The target is a GAF domain-containing protein.

Target sequence: MRSRVVPDDGRRAVGRALALGVVGVGGRLDAEPADLAAAVAAVATRHDERTAARLERFAAVPDGAEAWTRDADGVFHRGVLTGGWRHDPDPLAWELDLTHVRPCRWDAAAPPPAVVEAFARGGLNFQRVRRA

Starting binder sequence: EKKYRVEFDEESGNYYVYEVGMESPAAVVSKKGDKVRLVNMEFPEDEPMVARALREYFGLSEEQIEAVLEEYRAFQ

All structures and binding effects described here are computed predictions, not measurements.

Problem: The binder's F43, in a loop, rests against target R50, A53, R54 and R57, while F75, in its second helix, lies on target A114 and E117. What happens with F43->W and F75->W together?

Solution: Predicted binding is stronger, and this mutant becomes the parent sequence, the base for further substitutions. The binder shifts, with W43 keeping A53 and R57, and W75 hydrogen bonding to E117 and reaching target A118 and R121. Binder E42 replaces E45 as the salt-bridge partner of R57. The larger rings may cover the target helices better, though neither can be credited alone.

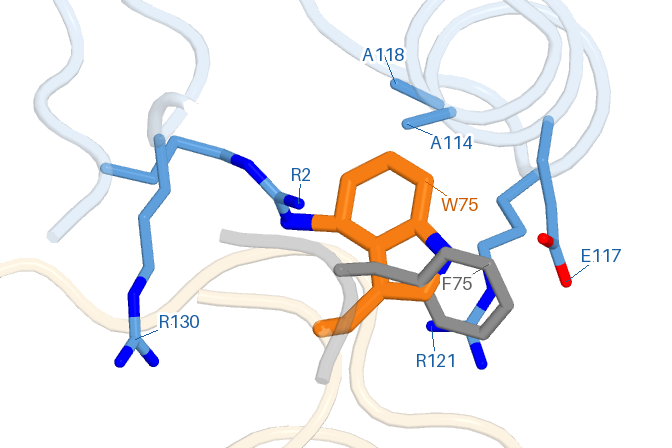
F75->W near target A114, E117, A118 and R121, with the old side chain gray, the new one orange and target residues blue. The close-ups each come from a single predicted structure, whose polar contacts are dashed; the discussion ignores those that don't recur across predictions.

Problem: Binder loop residue E23 hydrogen bonds to target H47 and, through the backbone, to target D48, whose negative charge lies close to its own. How does E23->F fare?

Solution: It scores far below the parent sequence and is dropped. No reliable bound arrangement emerges. Phenylalanine removes the charge repulsion, but its bulk and its inability to hydrogen bond with H47 probably cost more.

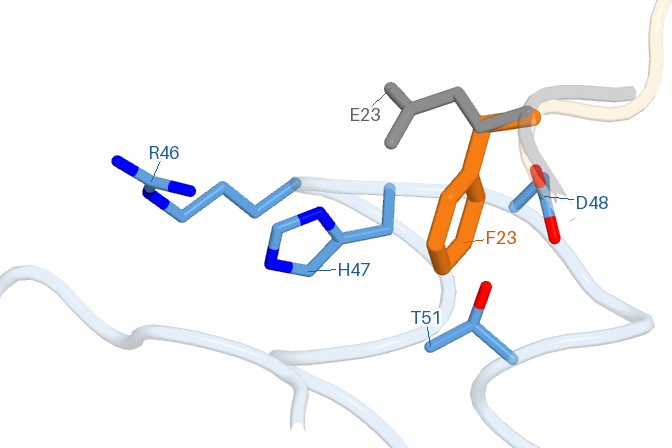
E23->F overlaid on the parent pose, beside target H47 and D48.

Problem: M41, on the binder's fourth strand, has no consistent contact with the target. What does M41->W do?

Solution: The calculation strongly disfavors it and cannot place the binder with confidence, so M41 stays. The contacts do not explain this, though so large a ring might disturb the binder's own packing.

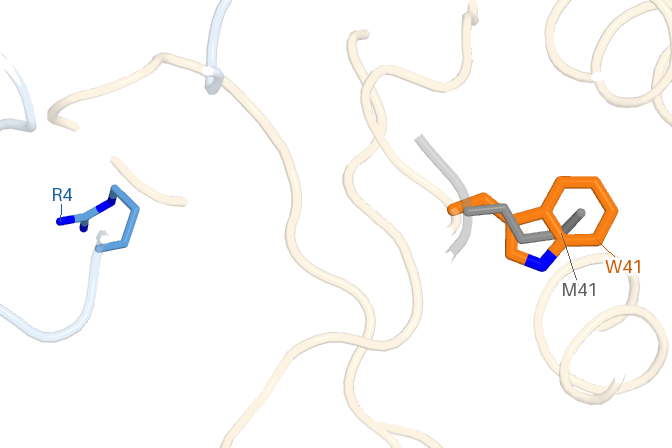
M41->W with target R4.

Problem: Binder loop residue E42 holds target R57 by a salt bridge and a backbone hydrogen bond, and binder W75 lies against target E117, A118 and R121. What follows from E42->L with W75->K?

Solution: Predicted binding is far weaker, with no dependable complex, and neither substitution is kept. Leucine cannot form a salt bridge and lysine lacks a broad ring, so either or both could be responsible.

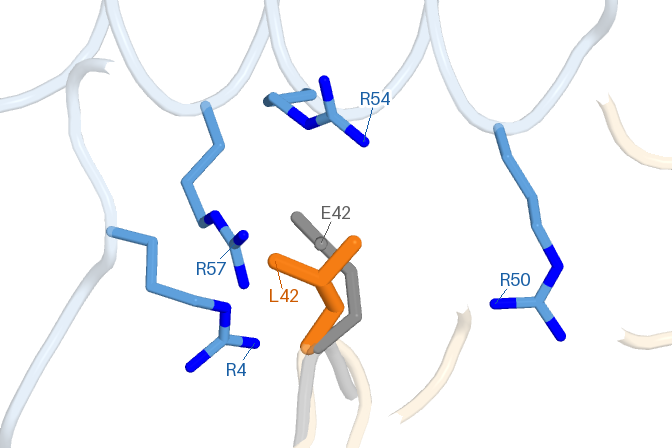
E42->L overlaid on the parent pose, near target R50, R54 and R57.

Problem: D46, in the binder's first helix, forms a salt bridge with target R50, while the binder's terminal Q76 only grazes target R130. What is the effect of D46->H plus Q76->I?

Solution: The pair underperforms badly in silico and is set aside. Its position on the target is uncertain. Losing the acid beside R50 seems the likelier cause, although the two effects are not separated.

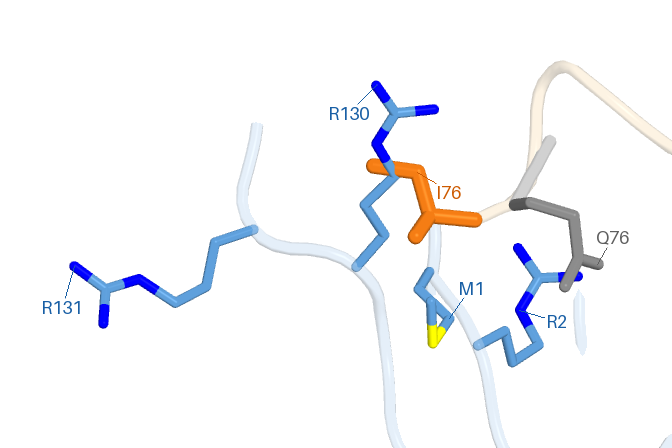
Q76->I overlaid on the parent pose, near target R2, R130 and R131.

Problem: Binder E19, on the second strand, and binder D46 both pair with the positive charge of target R50. How does the design respond to E19->N and D46->S?

Solution: This mutant scores far below the parent sequence, without a clear binding mode, and both acids stay. Asparagine and serine are polar but neutral, which suggests that polarity alone is not enough around R50.

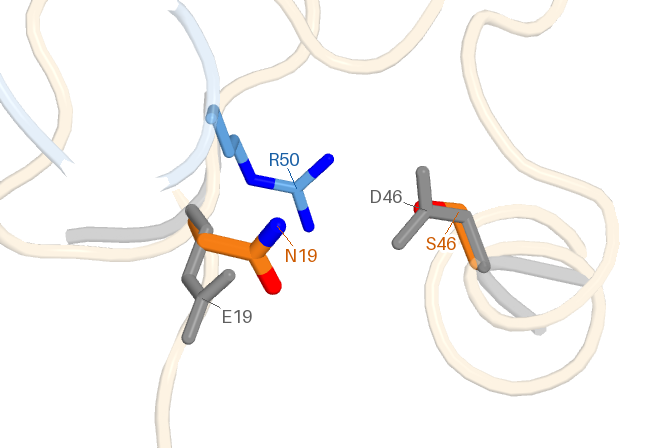
E19->N and D46->S overlaid on the parent pose, with target R50.

Problem: S24, in a binder loop, makes a hydrogen bond to target R54. What comes of S24->D?

Solution: Predicted binding is much stronger, and D24 joins the parent sequence. The hydrogen bond becomes a salt bridge and the binder settles differently. Its V39 gains a backbone hydrogen bond to target R121, and its E42 and W43 engage target R50. Binder E19 gives up its bridge to R50, and binder K2 no longer sits near that like charge. A short acid probably suits this arginine-rich helix, with the repositioning adding to the gain.

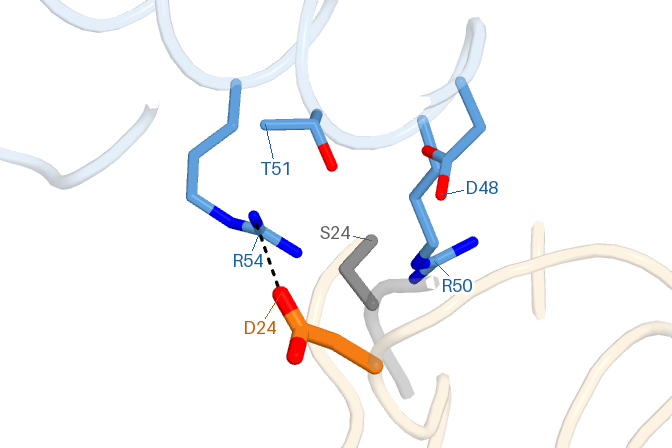
S24->D among target D48, R50, T51 and R54.

Problem: Binder E23 still hydrogen bonds to target H47 while sitting near the acidic target D48. Where does E23->M leave the design?

Solution: The mutant is disfavored by the calculation, so E23 remains. Methionine keeps the backbone hydrogen bond to D48 and touches target R4, but loses H47. As with phenylalanine, the H47 interaction appears to be worth more than relief from the neighboring charge.

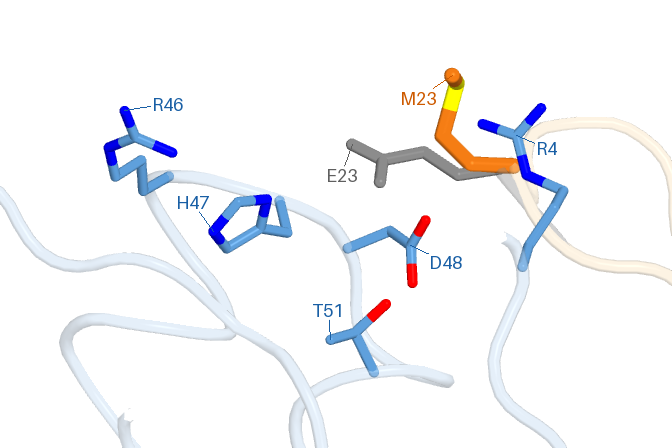
E23->M with target R4, H47 and D48.

Problem: In the current parent sequence, R37 on the binder's fourth strand forms a salt bridge with target E117. Does R37->H make a difference?

Solution: The two score about the same, and the substitution is not adopted. Histidine finds no lasting partner on the target, so this salt bridge seems to contribute little.

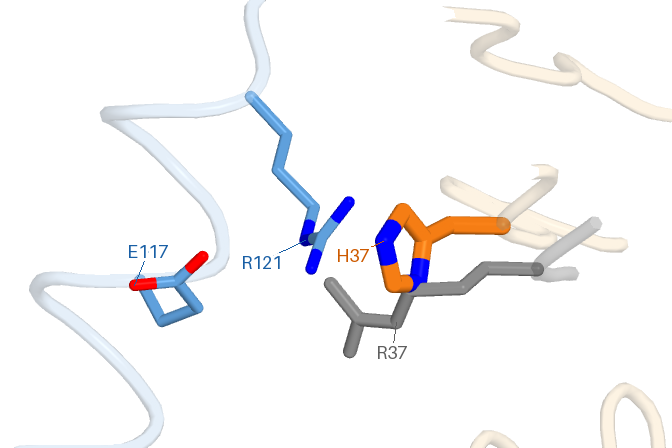
R37->H with target E117 and R121.

Problem: Binder E23 contacts target H47 and D48, and E45, in the binder's first helix, is again paired with target R57. What do E23->R and E45->Y do together?

Solution: Predicted binding weakens sharply, and the mutant, which has no trustworthy placement, is discarded. Arginine might look like a match for D48, but removing two acids and adding a positive charge probably suits this basic surface poorly. The blame cannot be divided between them.

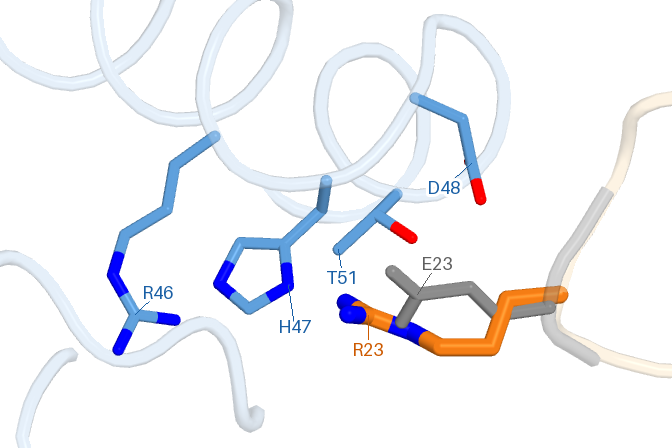
E23->R overlaid on the parent pose, beside target R46, H47 and D48.

Problem: Binder loop residue M22 nestles against target D48 and R50, next to the contact between binder E23 and target H47. What if the two trade places, through M22->E and E23->M?

Solution: The swap scores far below the parent sequence and is not kept. It yields no convincing complex. Since E23->M alone is less damaging, M22->E probably adds to the harm, perhaps by putting an acid against D48 where a nonpolar chain had packed.

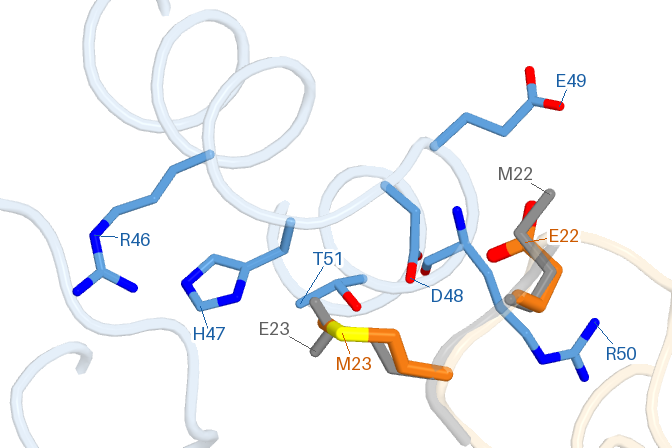
M22->E and E23->M overlaid on the parent pose, near target H47, D48, E49 and R50.

Problem: V39, on the binder's fourth strand, meets target R121 through packing and a backbone hydrogen bond, while binder D46 pairs with target R50. How do V39->E and D46->G fare?

Solution: They are heavily disfavored by the calculation, which leaves the binding mode unresolved, and the parent sequence stands. Glycine removes a salt bridge and may loosen the helix, while glutamate may pack less well than valve-shaped, branched valine. Either could account for the result.

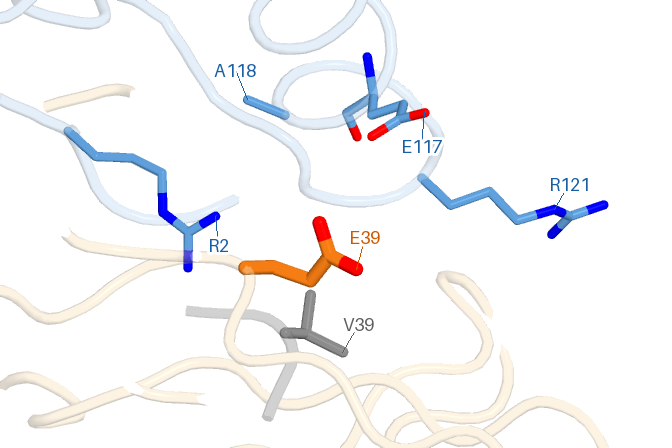
V39->E with target E117, A118 and R121.

Problem: Binder V39 leans on target R121 with a small, branched side chain. What does V39->L do on its own?

Solution: It outperforms the parent sequence in silico and is carried forward. Leucine keeps both interactions with R121. Next door, binder N40 gains a hydrogen bond to the backbone of target G122 and touches target L124. Binder W75 picks up target A118, while binder R37 loses its bridge to target E117. The longer side chain may seat the strand better along the target loop.

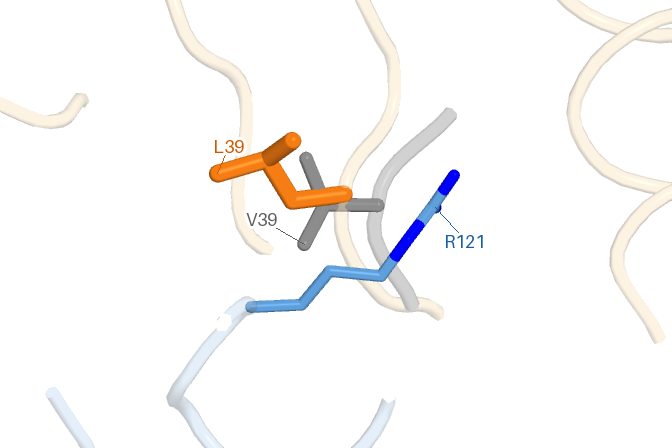
V39->L beside target R121.

Problem: Binder W43 now covers target R50, A53, R54 and R57, and binder W75 covers target A114, E117, A118 and R121. In this setting, what happens on reverting them with W43->F and W75->F?

Solution: Predicted binding is weaker, so the tryptophans stay. F43 touches the same residues, but F75 reaches only E117 and R121, and binder L38 and N40 lose hydrogen bonds to target R121 and G122. That points toward ring size at position 75, although the paired change cannot establish it.

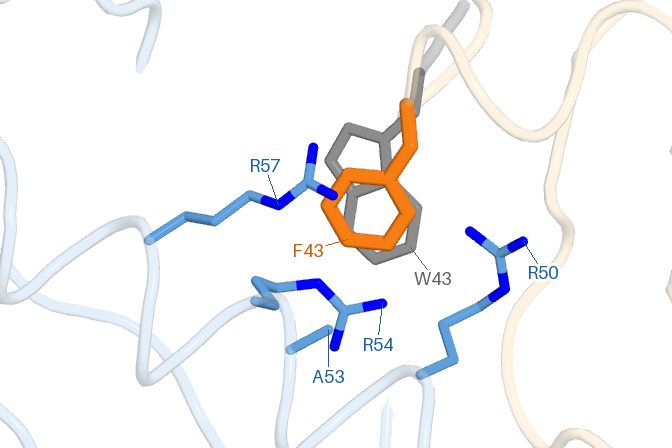
W43->F against target R50, A53, R54 and R57.

Problem: Binder R37 now sits close to another positive charge, target R121. What is the result of reversing its charge with R37->E?

Solution: Predicted binding is essentially unchanged, and R37 is retained. Glutamate forms no stable contact, and binder W75 slips off target A114. Together with the histidine mutant, this suggests that position 37 matters little to the interface.

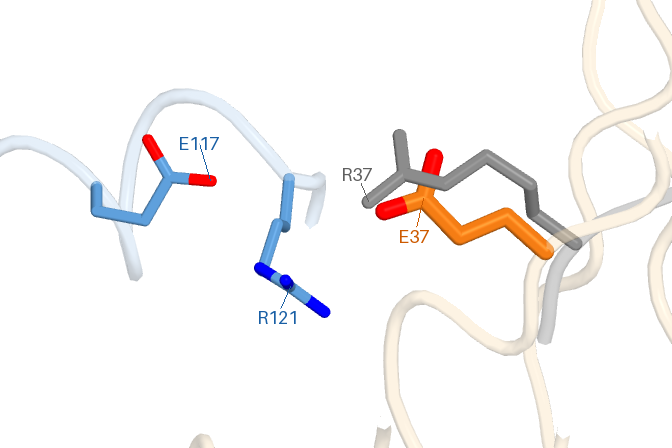
R37->E with target E117 and R121.

Problem: The ring of binder W43 spreads over target R50, A53, R54 and R57. How does W43->Q compare?

Solution: This mutant scores below the parent sequence and is left behind. Glutamine hydrogen bonds to R57 but gives up the packing. Binder E19 and E42 gain salt bridges to R50 and R57 respectively, while binder E45 loses its own. A broad ring lying on alanine and the arginine side chains seems to offer more than these polar contacts.

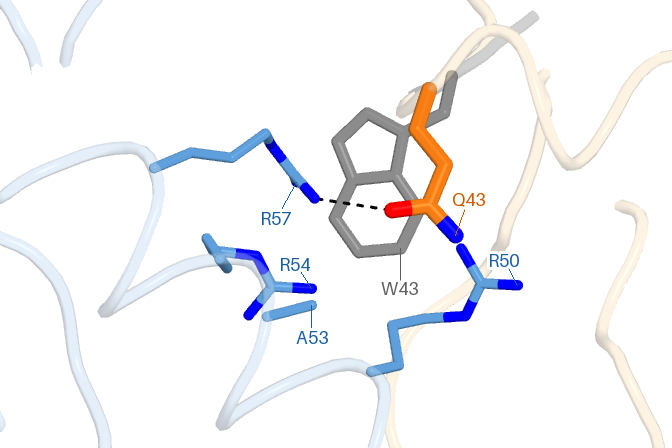
W43->Q against target R50, A53, R54 and R57.

Problem: Y72, in the binder's second helix, makes only glancing contact with target R121. What does Y72->N bring?

Solution: It underperforms in silico, and tyrosine is kept. Asparagine is just as marginal a partner for R121, but binder N40 loses its hydrogen bond to target G122. The effect may be indirect, with the tyrosine ring supporting the binder's shape near the interface.

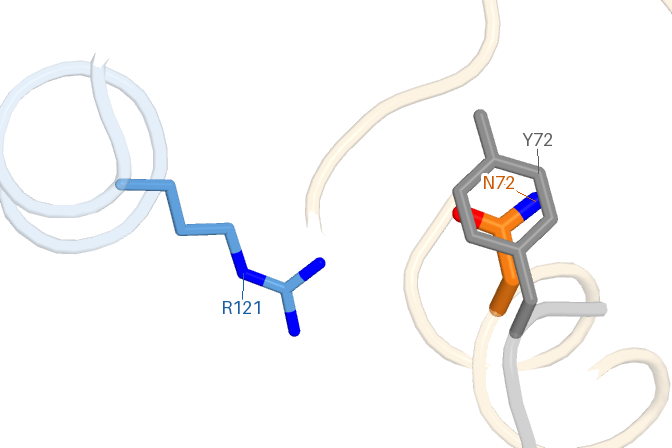
Y72->N with target R121.

Problem: Binder M22 rests on target D48 and R50, and binder W43 on target A53 and the surrounding arginines. What happens with M22->Q and W43->E?

Solution: The calculation disfavors the pair, and neither is adopted. Q22 keeps its packing and adds a hydrogen bond to the backbone of R50. E43 forms a salt bridge with target R57, as binder E45 loses one, but it no longer touches target R50, A53 or R54. The missing ring is a plausible cause, given W43->Q, though position 22 may contribute.

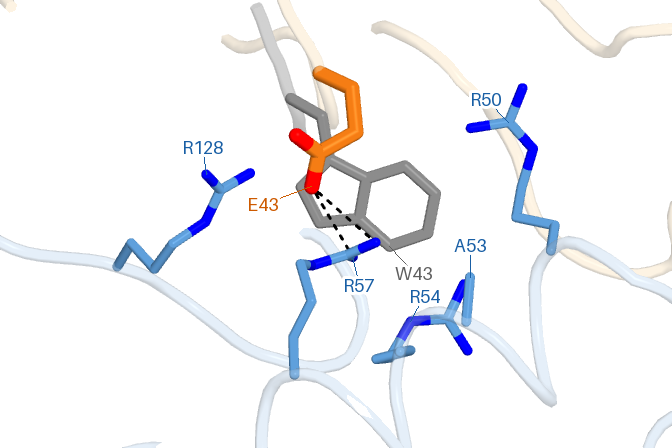
W43->E near target R50, A53, R54 and R57.

Problem: Q76, at the end of the binder chain, has no regular partner on the target. What is the effect of Q76->V?

Solution: The mutant scores about level with the parent sequence, which stays as it is. V76 makes a backbone hydrogen bond to target R130, and binder W75 gains a hydrogen bond to target E117 while losing target A114. Contacts at a presumably mobile chain end may count for little.

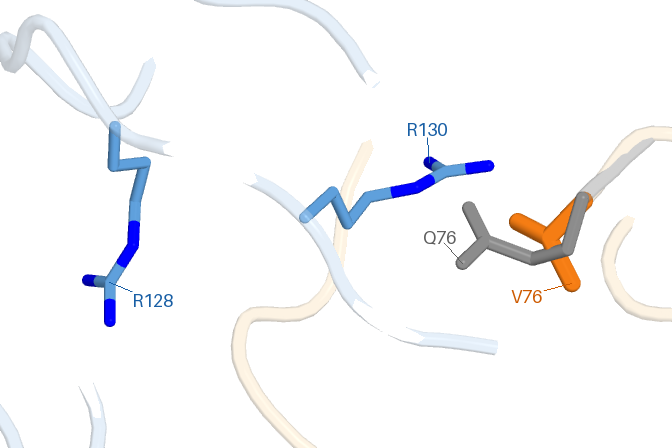
Q76->V with target R128 and R130.

The best design carries S24->D, V39->L, F43->W and F75->W. It scores far above the starting binder, and its interface is predicted with confidence.

Final binder sequence: EKKYRVEFDEESGNYYVYEVGMEDPAAVVSKKGDKVRLLNMEWPEDEPMVARALREYFGLSEEQIEAVLEEYRAWQ

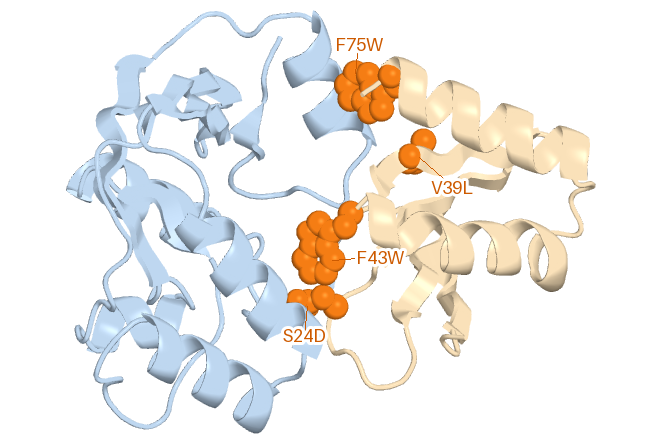
The whole final complex, with the target pale blue, the binder pale orange and the side chains that differ from the start as orange spheres.

Against this target, the predictions favor acids and a large aromatic ring facing the arginine-rich helix. Binder D24 pairs with target R54 and gives the largest gain from a single substitution. Binder E42, E45 and D46 add salt bridges across target R50, R54 and R57, although the evidence for each comes from double mutants. Among these acids, binder W43 supplies packing that polar replacements do not match. Nearby, the calculation prefers glutamate at binder position 23, for target H47, and more tentatively methionine at 22.

At the second patch, from target A114 to L124, the predictions favor nonpolar bulk and backbone hydrogen bonds. That means leucine at binder position 39, a strand that bonds to target R121 and G122, tyrosine at 72 and probably tryptophan at 75. Binder positions 37 and 76 appear more tolerant. The changes to avoid, by these predictions, are removing acids that face the target's arginines, making position 23 hydrophobic, trading the aromatic rings for polar side chains and placing tryptophan at position 41.